Side-chain swaps in an antibody against a GspH domain protein

A tryptophan, set in a short helix with its broad indole ring available for packing, was the landmark of this binding site. It belonged to a bacterial general secretion pathway GspH domain-containing protein, and the binder was an antibody Fv. All structures and changes in binding described here were calculated, and none was measured.

Target sequence: MTGIDRFICAAAQVQMCIENDSCYTASAWELNVPDFVVIDLDKKVVSTTKASGLNRSTTFTSVSKSNGTLFLQGVEAGRAFSFVIDEATGRMTVAVARDGITVNVFGACTATNI

Starting antibody: VH: QVQLQQSDAELVKPGASVKISCKASGYTVTSPIMHWAKQKPEQGLEWIGYIMISTGNTKYNEKFKGKATLTADKSSSTAYMQLNSLTSEDSAVYFCKRFPGDHWGQGTTLTVSS VL: DIQMTQSPASLSVSVGETVTITCRASENIEQLMAWYQQKQGKSPQLLVYAITKLEDGVPSRFSGSGSGTQYSLKINSLQSEDFGSYYCQHTNYETGTFGGGTRLEIK

The two are predicted to dock like this:
Amino acid sequence: MTGIDRFICAAAQVQMCIENDSCYTASAWELNVPDFVVIDLDKKVVSTTKASGLNRSTTFTSVSKSNGTLFLQGVEAGRAFSFVIDEATGRMTVAVARDGITVNVFGACTATNI
Amino acid sequence: QVQLQQSDAELVKPGASVKISCKASGYTVTSPIMHWAKQKPEQGLEWIGYIMISTGNTKYNEKFKGKATLTADKSSSTAYMQLNSLTSEDSAVYFCKRFPGDHWGQGTTLTVSS
Amino acid sequence: DIQMTQSPASLSVSVGETVTITCRASENIEQLMAWYQQKQGKSPQLLVYAITKLEDGVPSRFSGSGSGTQYSLKINSLQSEDFGSYYCQHTNYETGTFGGGTRLEIK
């Protein structure tokens, strides 16, 4: 994926932790996590796929790269999120924080001609 | 396999209180959040509230505040719902449901009759 | 609080017909939509989750669709075992608002 400006990322494992309570492993839909997102580095946008019908899109507040790793930060609808993507492997980790809740997403990204 | 076993049907007089139980058993990945719902004959389902078994934290549908009290016994993996000041409007089948997943109790029929 | 308005309240139809049940949410509920089937005397059973995804074992004649505030459950070529009640639900870890239900009866 090195040098690619546009890619699709899939959620494989999702975990939610609730303030003053336990953590729960659940499906992406149960935690309101899209199964797929499209990242456009030129436009600095993360969006849901058209096929999902969710019509969600947001601009990253920060895009940076260090030693073959992409760091993408943003906020949406009361949620702060942070993506870490290894360009060589496409491995993705996302941390999401909102009022009283954290969500961890593990998955992978691949290049696309979307 | 997760199973939810609810207590037996109850026949009670107006003004009384009743306590319905929901015992979780079987293989589980995380501590459950237990939801409760009411279904009157020939009517739809109404969400009552939930309890987080591990902590005892609760949230109620406003319609049921003062009517229903949710408690739990973590050591026995059992959730309880107490219904107070019973009237004929409280006659219904009451279900417990576990989150995450689609796991329902069999229902407990409550009949409030003078 | 989110309100779920389900229609129709009842339907009388024949085996082989196509049925559409609708549910409107009072606000955008994203993918947090599920459909349940309930047979008389039984607890509800999940049919469709995340708007369009079929639960394991559910026949392909069932389909869900929708976005934003408008959602539908469609049953193609109705079979005799499909009669019963159907409910939409806005659901997540902390809420479970149901629609009013649709009773599907044999004509």

Numbering is sequential along each chain. Antibody residues are marked VH or VL, and unmarked residues belong to the target.

In the starting model, VL Gln31, VL Tyr49, VL Ala50 and VL Thr91 surrounded that tryptophan, Trp29. VL Tyr93 covered Met16, Ile18 and Ile101, while VH reached Asp21, Tyr24 and Glu30. Each variant was built on the best design so far, the baseline, and compared with it. The baseline carried on unchanged unless a variant beat it.

VL Leu32Asp/Thr91Gly gave a predicted loss. The leucine in CDR-L1 had rested against Asn32, and the threonine in CDR-L3 against Trp29. The variant could not be placed reliably on the target. Glycine leaves no side chain to meet the indole, and aspartate brings charge to a packing position, so either could have been responsible.

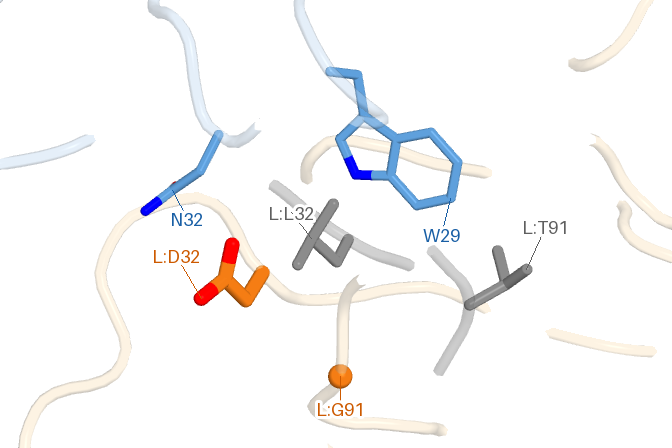
VL Leu32Asp/Thr91Gly near Trp29 and Asn32, with old side chains in gray, new ones in orange and target residues in blue. Only one of the repeated predictions is pictured each time, with dashes for its possible hydrogen bonds; the text counts only contacts that most of the models share.

VH Thr30Asn/Phe99Tyr left predicted binding about level. In CDR-H3, the tyrosine kept phenylalanine's contact with Glu30, reached Ala26 and Ser27, and hydrogen bonded to the Ser27 backbone. However, the asparagine gave up threonine's packing on Tyr24, and VH Gly101 lost its backbone hydrogen bond to Glu30. Gains and losses may have cancelled.

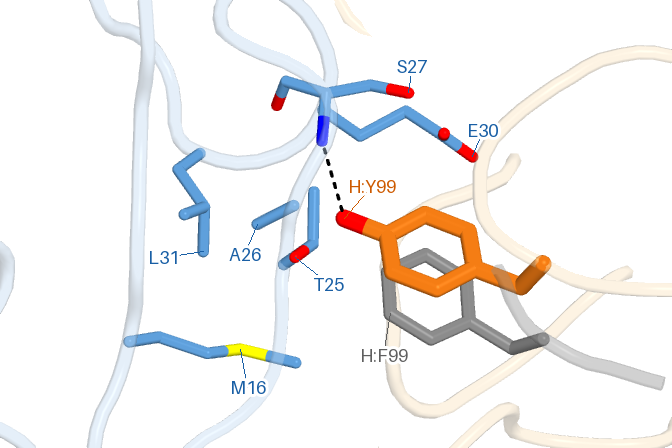
VH Phe99Tyr with Met16, Ala26, Ser27, Glu30 and Leu31.

With VH Phe99Pro/VL Tyr93Asn, the modelled interaction got weaker. Both swaps removed aromatic rings, one lying against Glu30 and the other over Met16, Ile18 and Ile101. No trustworthy complex emerged. A small polar asparagine is probably a poor cover for that greasy patch, and proline may also have constrained CDR-H3.

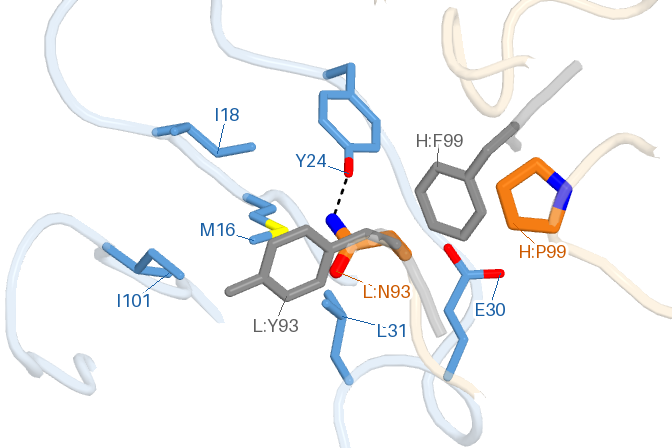
VL Tyr93Asn and VH Phe99Pro with Met16, Ile18, Glu30 and Ile101.

VL Met33Leu/Asn92Ser gave a predicted gain and became the baseline. The old side chains had only grazed Trp29 and Glu30, respectively, and neither new one held a lasting contact. Nearby, VL Glu30 and VL Gln31 began packing against Asn32. The benefit may have been indirect, through the way the light-chain loops settled.

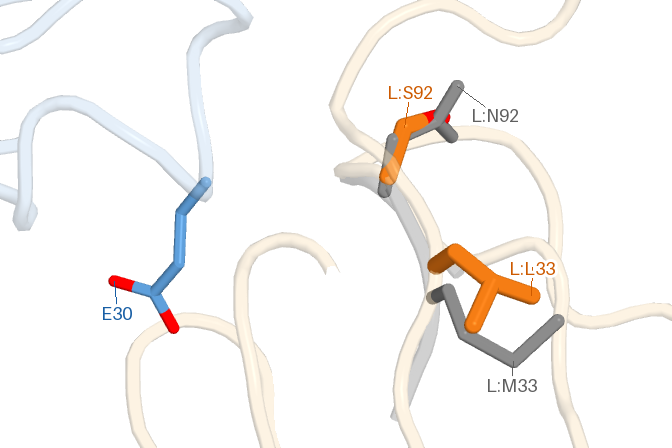
VL Asn92Ser and Met33Leu with Glu30.

VL Lys53Arg/Ser92Ile was expected to hurt. Arginine preserved the CDR-L2 salt bridge to Asp35, and isoleucine, like serine, stayed off the target. VL Glu30 lost its recently gained packing on Asn32, but the contacts otherwise explained little.

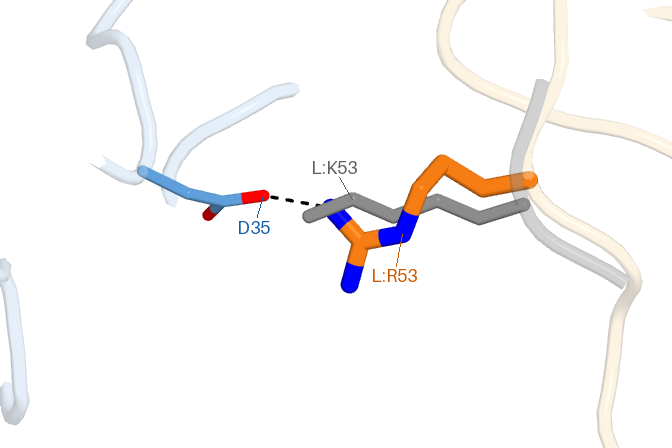
VL Lys53Arg with Asp35.

VH Ile33Lys/Gly101Tyr was predicted to destabilize the complex severely. The isoleucine had packed against Tyr24, and the glycine had approached closely enough to hydrogen bond to Glu30 through its backbone. The model found no convincing arrangement for the variant. A ring in place of glycine might crowd that approach, while lysine put a charge into a nonpolar contact.

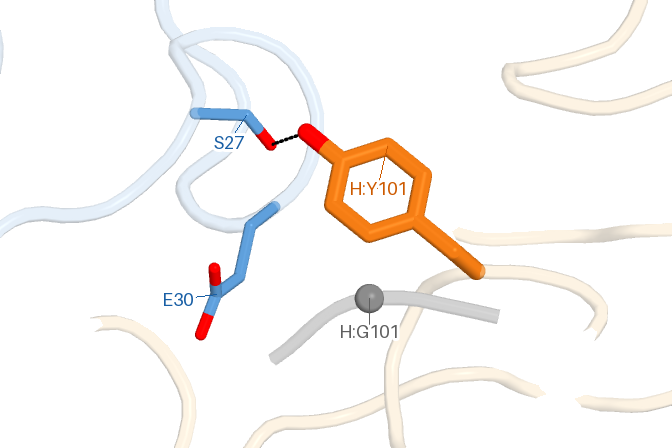
VH Gly101Tyr with Ser27 and Glu30.

VH Ser31Val/Phe99Ala was less likely to bind, by the model. Alanine was too short to maintain phenylalanine's contacts with Met16 and Glu30, and valine lost serine's faint touch on Tyr24. Neighboring residues took over packing on Tyr24, while VL Glu30 lost a salt bridge to Arg79. The missing ring was the more plausible cause, though it was not tested alone.

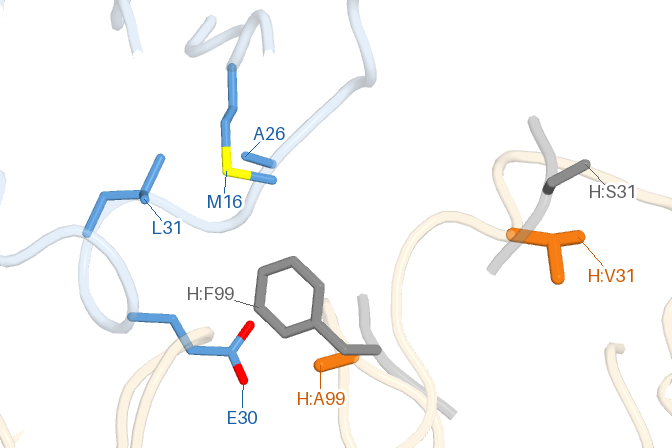
VH Phe99Ala and Ser31Val with Met16, Ala26, Glu30 and Leu31.

With VL Glu30Asp/Tyr93Ile, the modelled interaction got stronger, and both swaps were carried forward. The shorter aspartate kept its hydrogen bond and packing with Asn32. It gave up salt bridges to Arg56 and Arg79, but also escaped the like charge of Glu76. Isoleucine retained Met16 and Ile101 and traded Ile18 for Leu31. Meanwhile, VH Ile33 moved from Tyr24 to Ile18, and VH Phe99 reached Leu31. Better nonpolar fit and less repulsion may both have contributed.

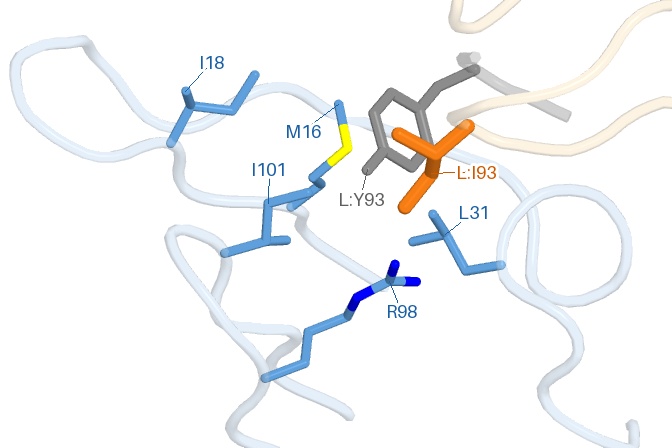
VL Tyr93Ile with Met16, Ile18, Leu31 and Ile101.

VL Asp30Tyr produced a predicted loss. The ring lay against Arg56 but abandoned both the hydrogen bond and the packing with Asn32. Because this swap came alone, it suggested that a compact polar partner for Asn32 was worth more here than an aromatic contact with the arginine.

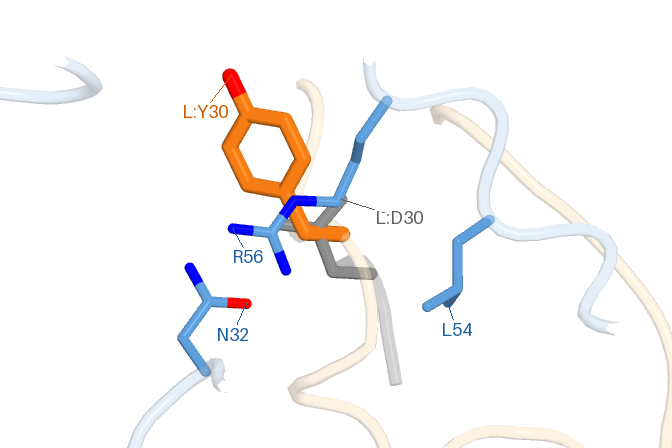
VL Asp30Tyr with Asn32, Leu54 and Arg56.

VH Ser54Tyr/VL Ile93Lys brought a large predicted loss. The serine in CDR-H2 had hydrogen bonded to Asp21, and the isoleucine had sat among Met16, Leu31 and Ile101. The variant's position on the target was left uncertain. Burying lysine's charge among those side chains would be costly, and tyrosine may have been too long for serine's close contact.

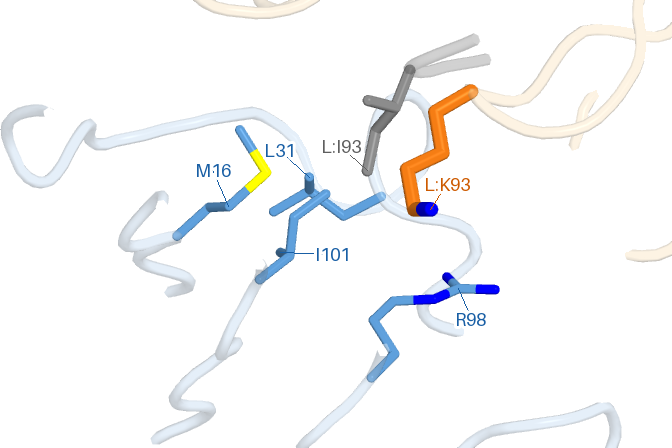
VL Ile93Lys with Met16, Leu31, Arg98 and Ile101.

VH Met52Val/Phe99Ile was much less likely to bind, by the model. Methionine had reached Ile101, and phenylalanine had spanned Met16, Glu30 and Leu31. No dependable binding geometry was found. Both replacements were still hydrophobic, but shorter and branched near the backbone, suggesting that reach and shape mattered at one or both positions.

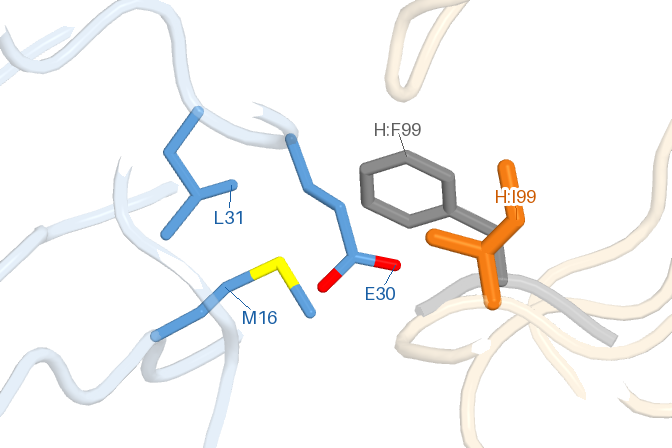
VH Phe99Ile with Met16, Glu30 and Leu31.

VH Val29Trp/VL Leu32Ser weakened the modelled interaction. Neither VH residue engaged the target. Serine replaced leucine's packing on Asn32 with hydrogen bonds to that residue and the Trp29 backbone, while VL Asp30 exchanged its Asn32 hydrogen bond for a salt bridge to Arg56. The new polar contacts may not have repaid what was lost, or the bulky tryptophan may have disturbed CDR-H1.

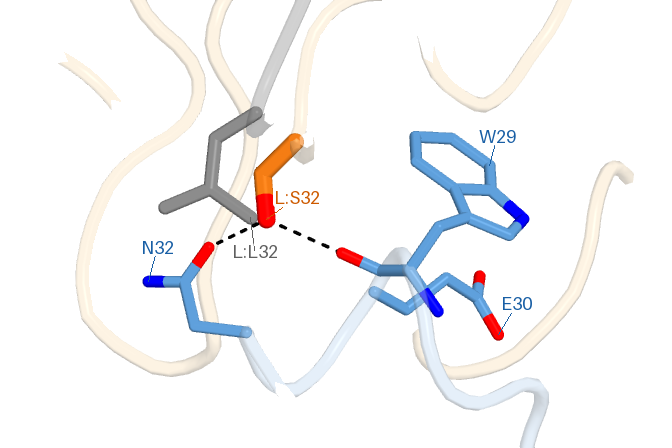
VL Leu32Ser with Trp29, Glu30 and Asn32.

VL Thr91Val was predicted to stabilize the complex and became the baseline. Valine has nearly the shape of threonine, with a methyl replacing the hydroxyl. It packed against the same Trp29, and VL Gln31 gained a hydrogen bond to the Trp29 backbone. A fully nonpolar surface probably suited the indole better.

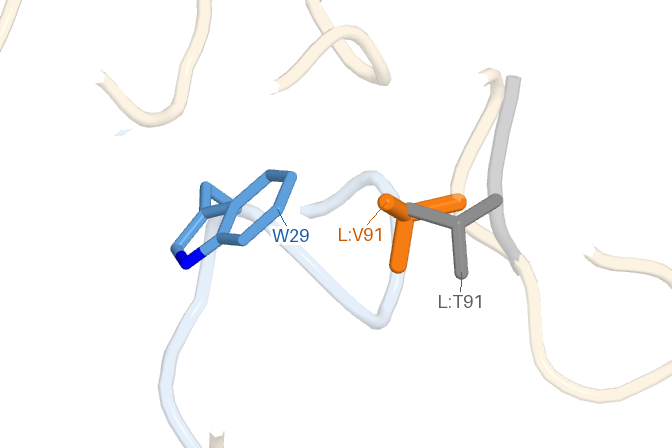
VL Thr91Val with Trp29.

VH Ser31Leu made no appreciable difference to predicted binding and was not kept. Neither side chain held a contact with the target, although VH Met52 picked up packing on Ile101. Added hydrophobic surface seemed to offer little where it had no partner.

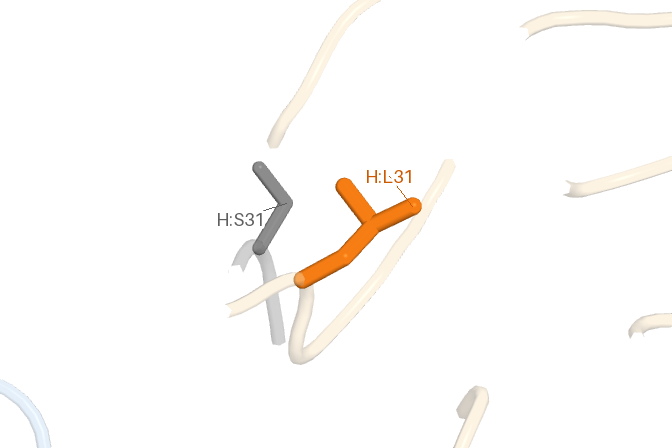
VH Ser31Leu, with no target residue near enough to be drawn.

VH Pro100Asn/VL Lys53Asn was expected to hurt badly. Proline had packed against Met16 and Ala26, and lysine had paired with Asp35. The model could not settle on a credible complex. Asparagine offers neither proline's rigid nonpolar ring nor lysine's charge, and the two effects could not be separated.

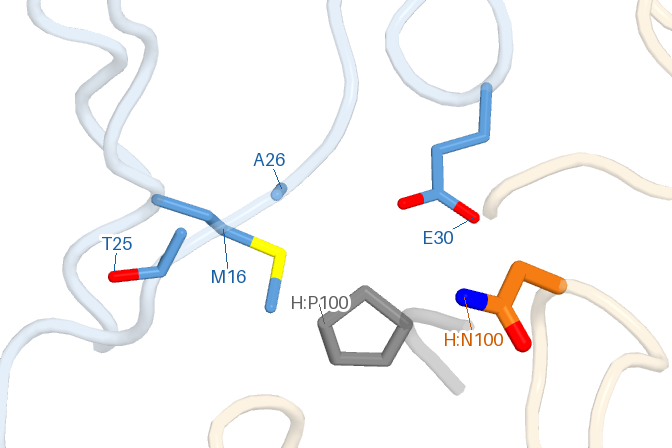
VH Pro100Asn, overlaid on the baseline's pose, with Met16, Thr25, Ala26 and Glu30.

VH Phe99Lys caused a steep predicted loss, with no reliable placement on the target. Lysine might have seemed a natural partner for Glu30, but the ring it replaced had also covered Met16 and Leu31. This lone swap supported what the paired ones had hinted, that the position favored an aromatic side chain.

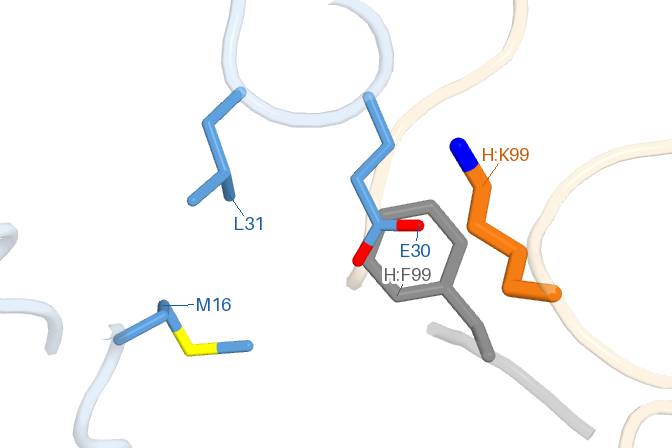
VH Phe99Lys with Met16, Glu30 and Leu31.

With VL Val91Ile, predicted binding was essentially unchanged, so valine stayed. Isoleucine also packed against Trp29, and a hydrogen bond appeared elsewhere, between VH Lys74 and the Asn20 backbone. The extra carbon was apparently accommodated without adding much.

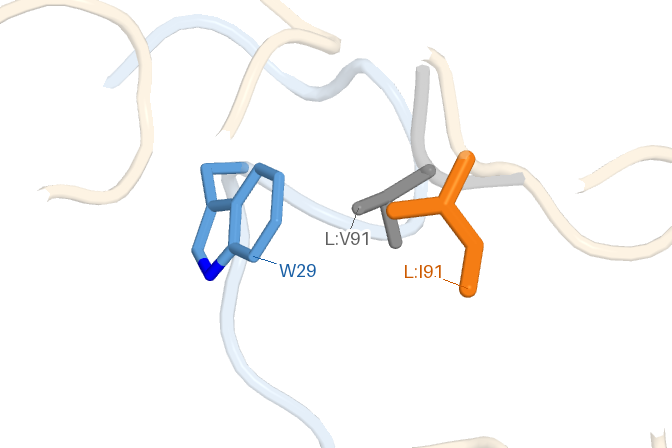
VL Val91Ile with Trp29.

VH Met52Ala/VL Ala50Ser made the modelled interaction far weaker. Methionine had brushed Ile18 and Ile101, whereas alanine grazed Asp21 and Tyr24 in a shifted complex. VH Ser54 lost its hydrogen bond to Asp21 and VH Ile33 left Ile18, with new CDR-H2 hydrogen bonds to Asp21 and Asn20 evidently failing to compensate. VL Ser50 still met Trp29, but brought a hydroxyl toward the ring. Either swap could have prompted the shift.

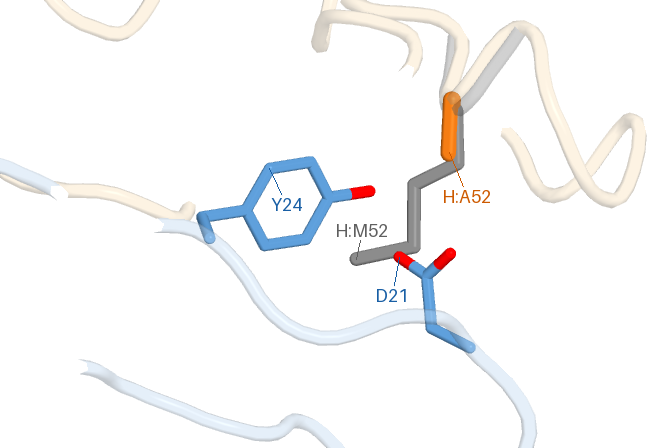
VH Met52Ala with Asp21 and Tyr24, the baseline antibody overlaid on the new pose.

The best design overall carried VL Glu30Asp/Met33Leu/Thr91Val/Asn92Ser/Tyr93Ile and an unchanged VH. It was predicted to bind far better than the starting antibody, and its interface was modelled with confidence.

Final antibody: VH: QVQLQQSDAELVKPGASVKISCKASGYTVTSPIMHWAKQKPEQGLEWIGYIMISTGNTKYNEKFKGKATLTADKSSSTAYMQLNSLTSEDSAVYFCKRFPGDHWGQGTTLTVSS VL: DIQMTQSPASLSVSVGETVTITCRASENIDQLLAWYQQKQGKSPQLLVYAITKLEDGVPSRFSGSGSGTQYSLKINSLQSEDFGSYYCQHVSIETGTFGGGTRLEIK

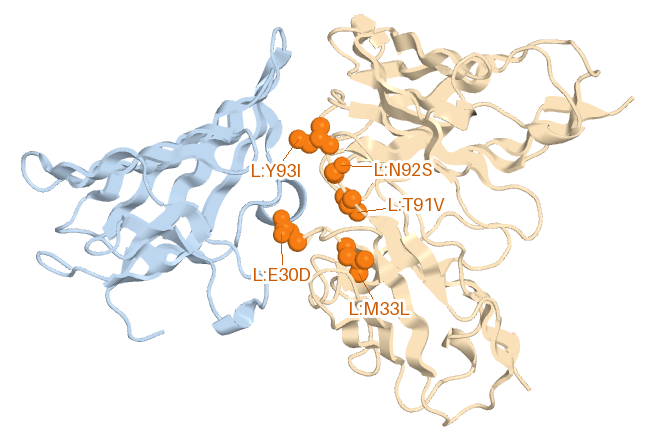
The whole final complex, with the target in pale blue, the antibody in pale orange and the changed side chains as orange spheres.

For this target, the predictions favored nonpolar packing around Trp29, with valine or isoleucine at VL 91 alongside VL Leu32, VL Tyr49 and VL Ala50. Over Met16, Leu31 and Ile101, they favored an aromatic ring at VH 99 and a hydrophobic residue such as isoleucine at VL 93. VH Pro100 and VH Ile33 extended that cover to Ala26 and Ile18.

The favored polar contacts were VL Asp30 with Asn32, VL Gln31 with the backbone of Trp29 and Val33, VH Ser54 with Asp21, and the VH Gly101 backbone with Glu30. Salt bridges joined VL Lys53 to Asp35 and VL Glu94 to Arg98, although the latter was never varied.

The predictions argued most directly against lysine at VH 99 and tyrosine at VL 30. On the weaker evidence of paired swaps, they also discouraged polar or charged residues at VL 32 and VL 93, bulk at VH 54 and VH 101, and shortening VH Met52.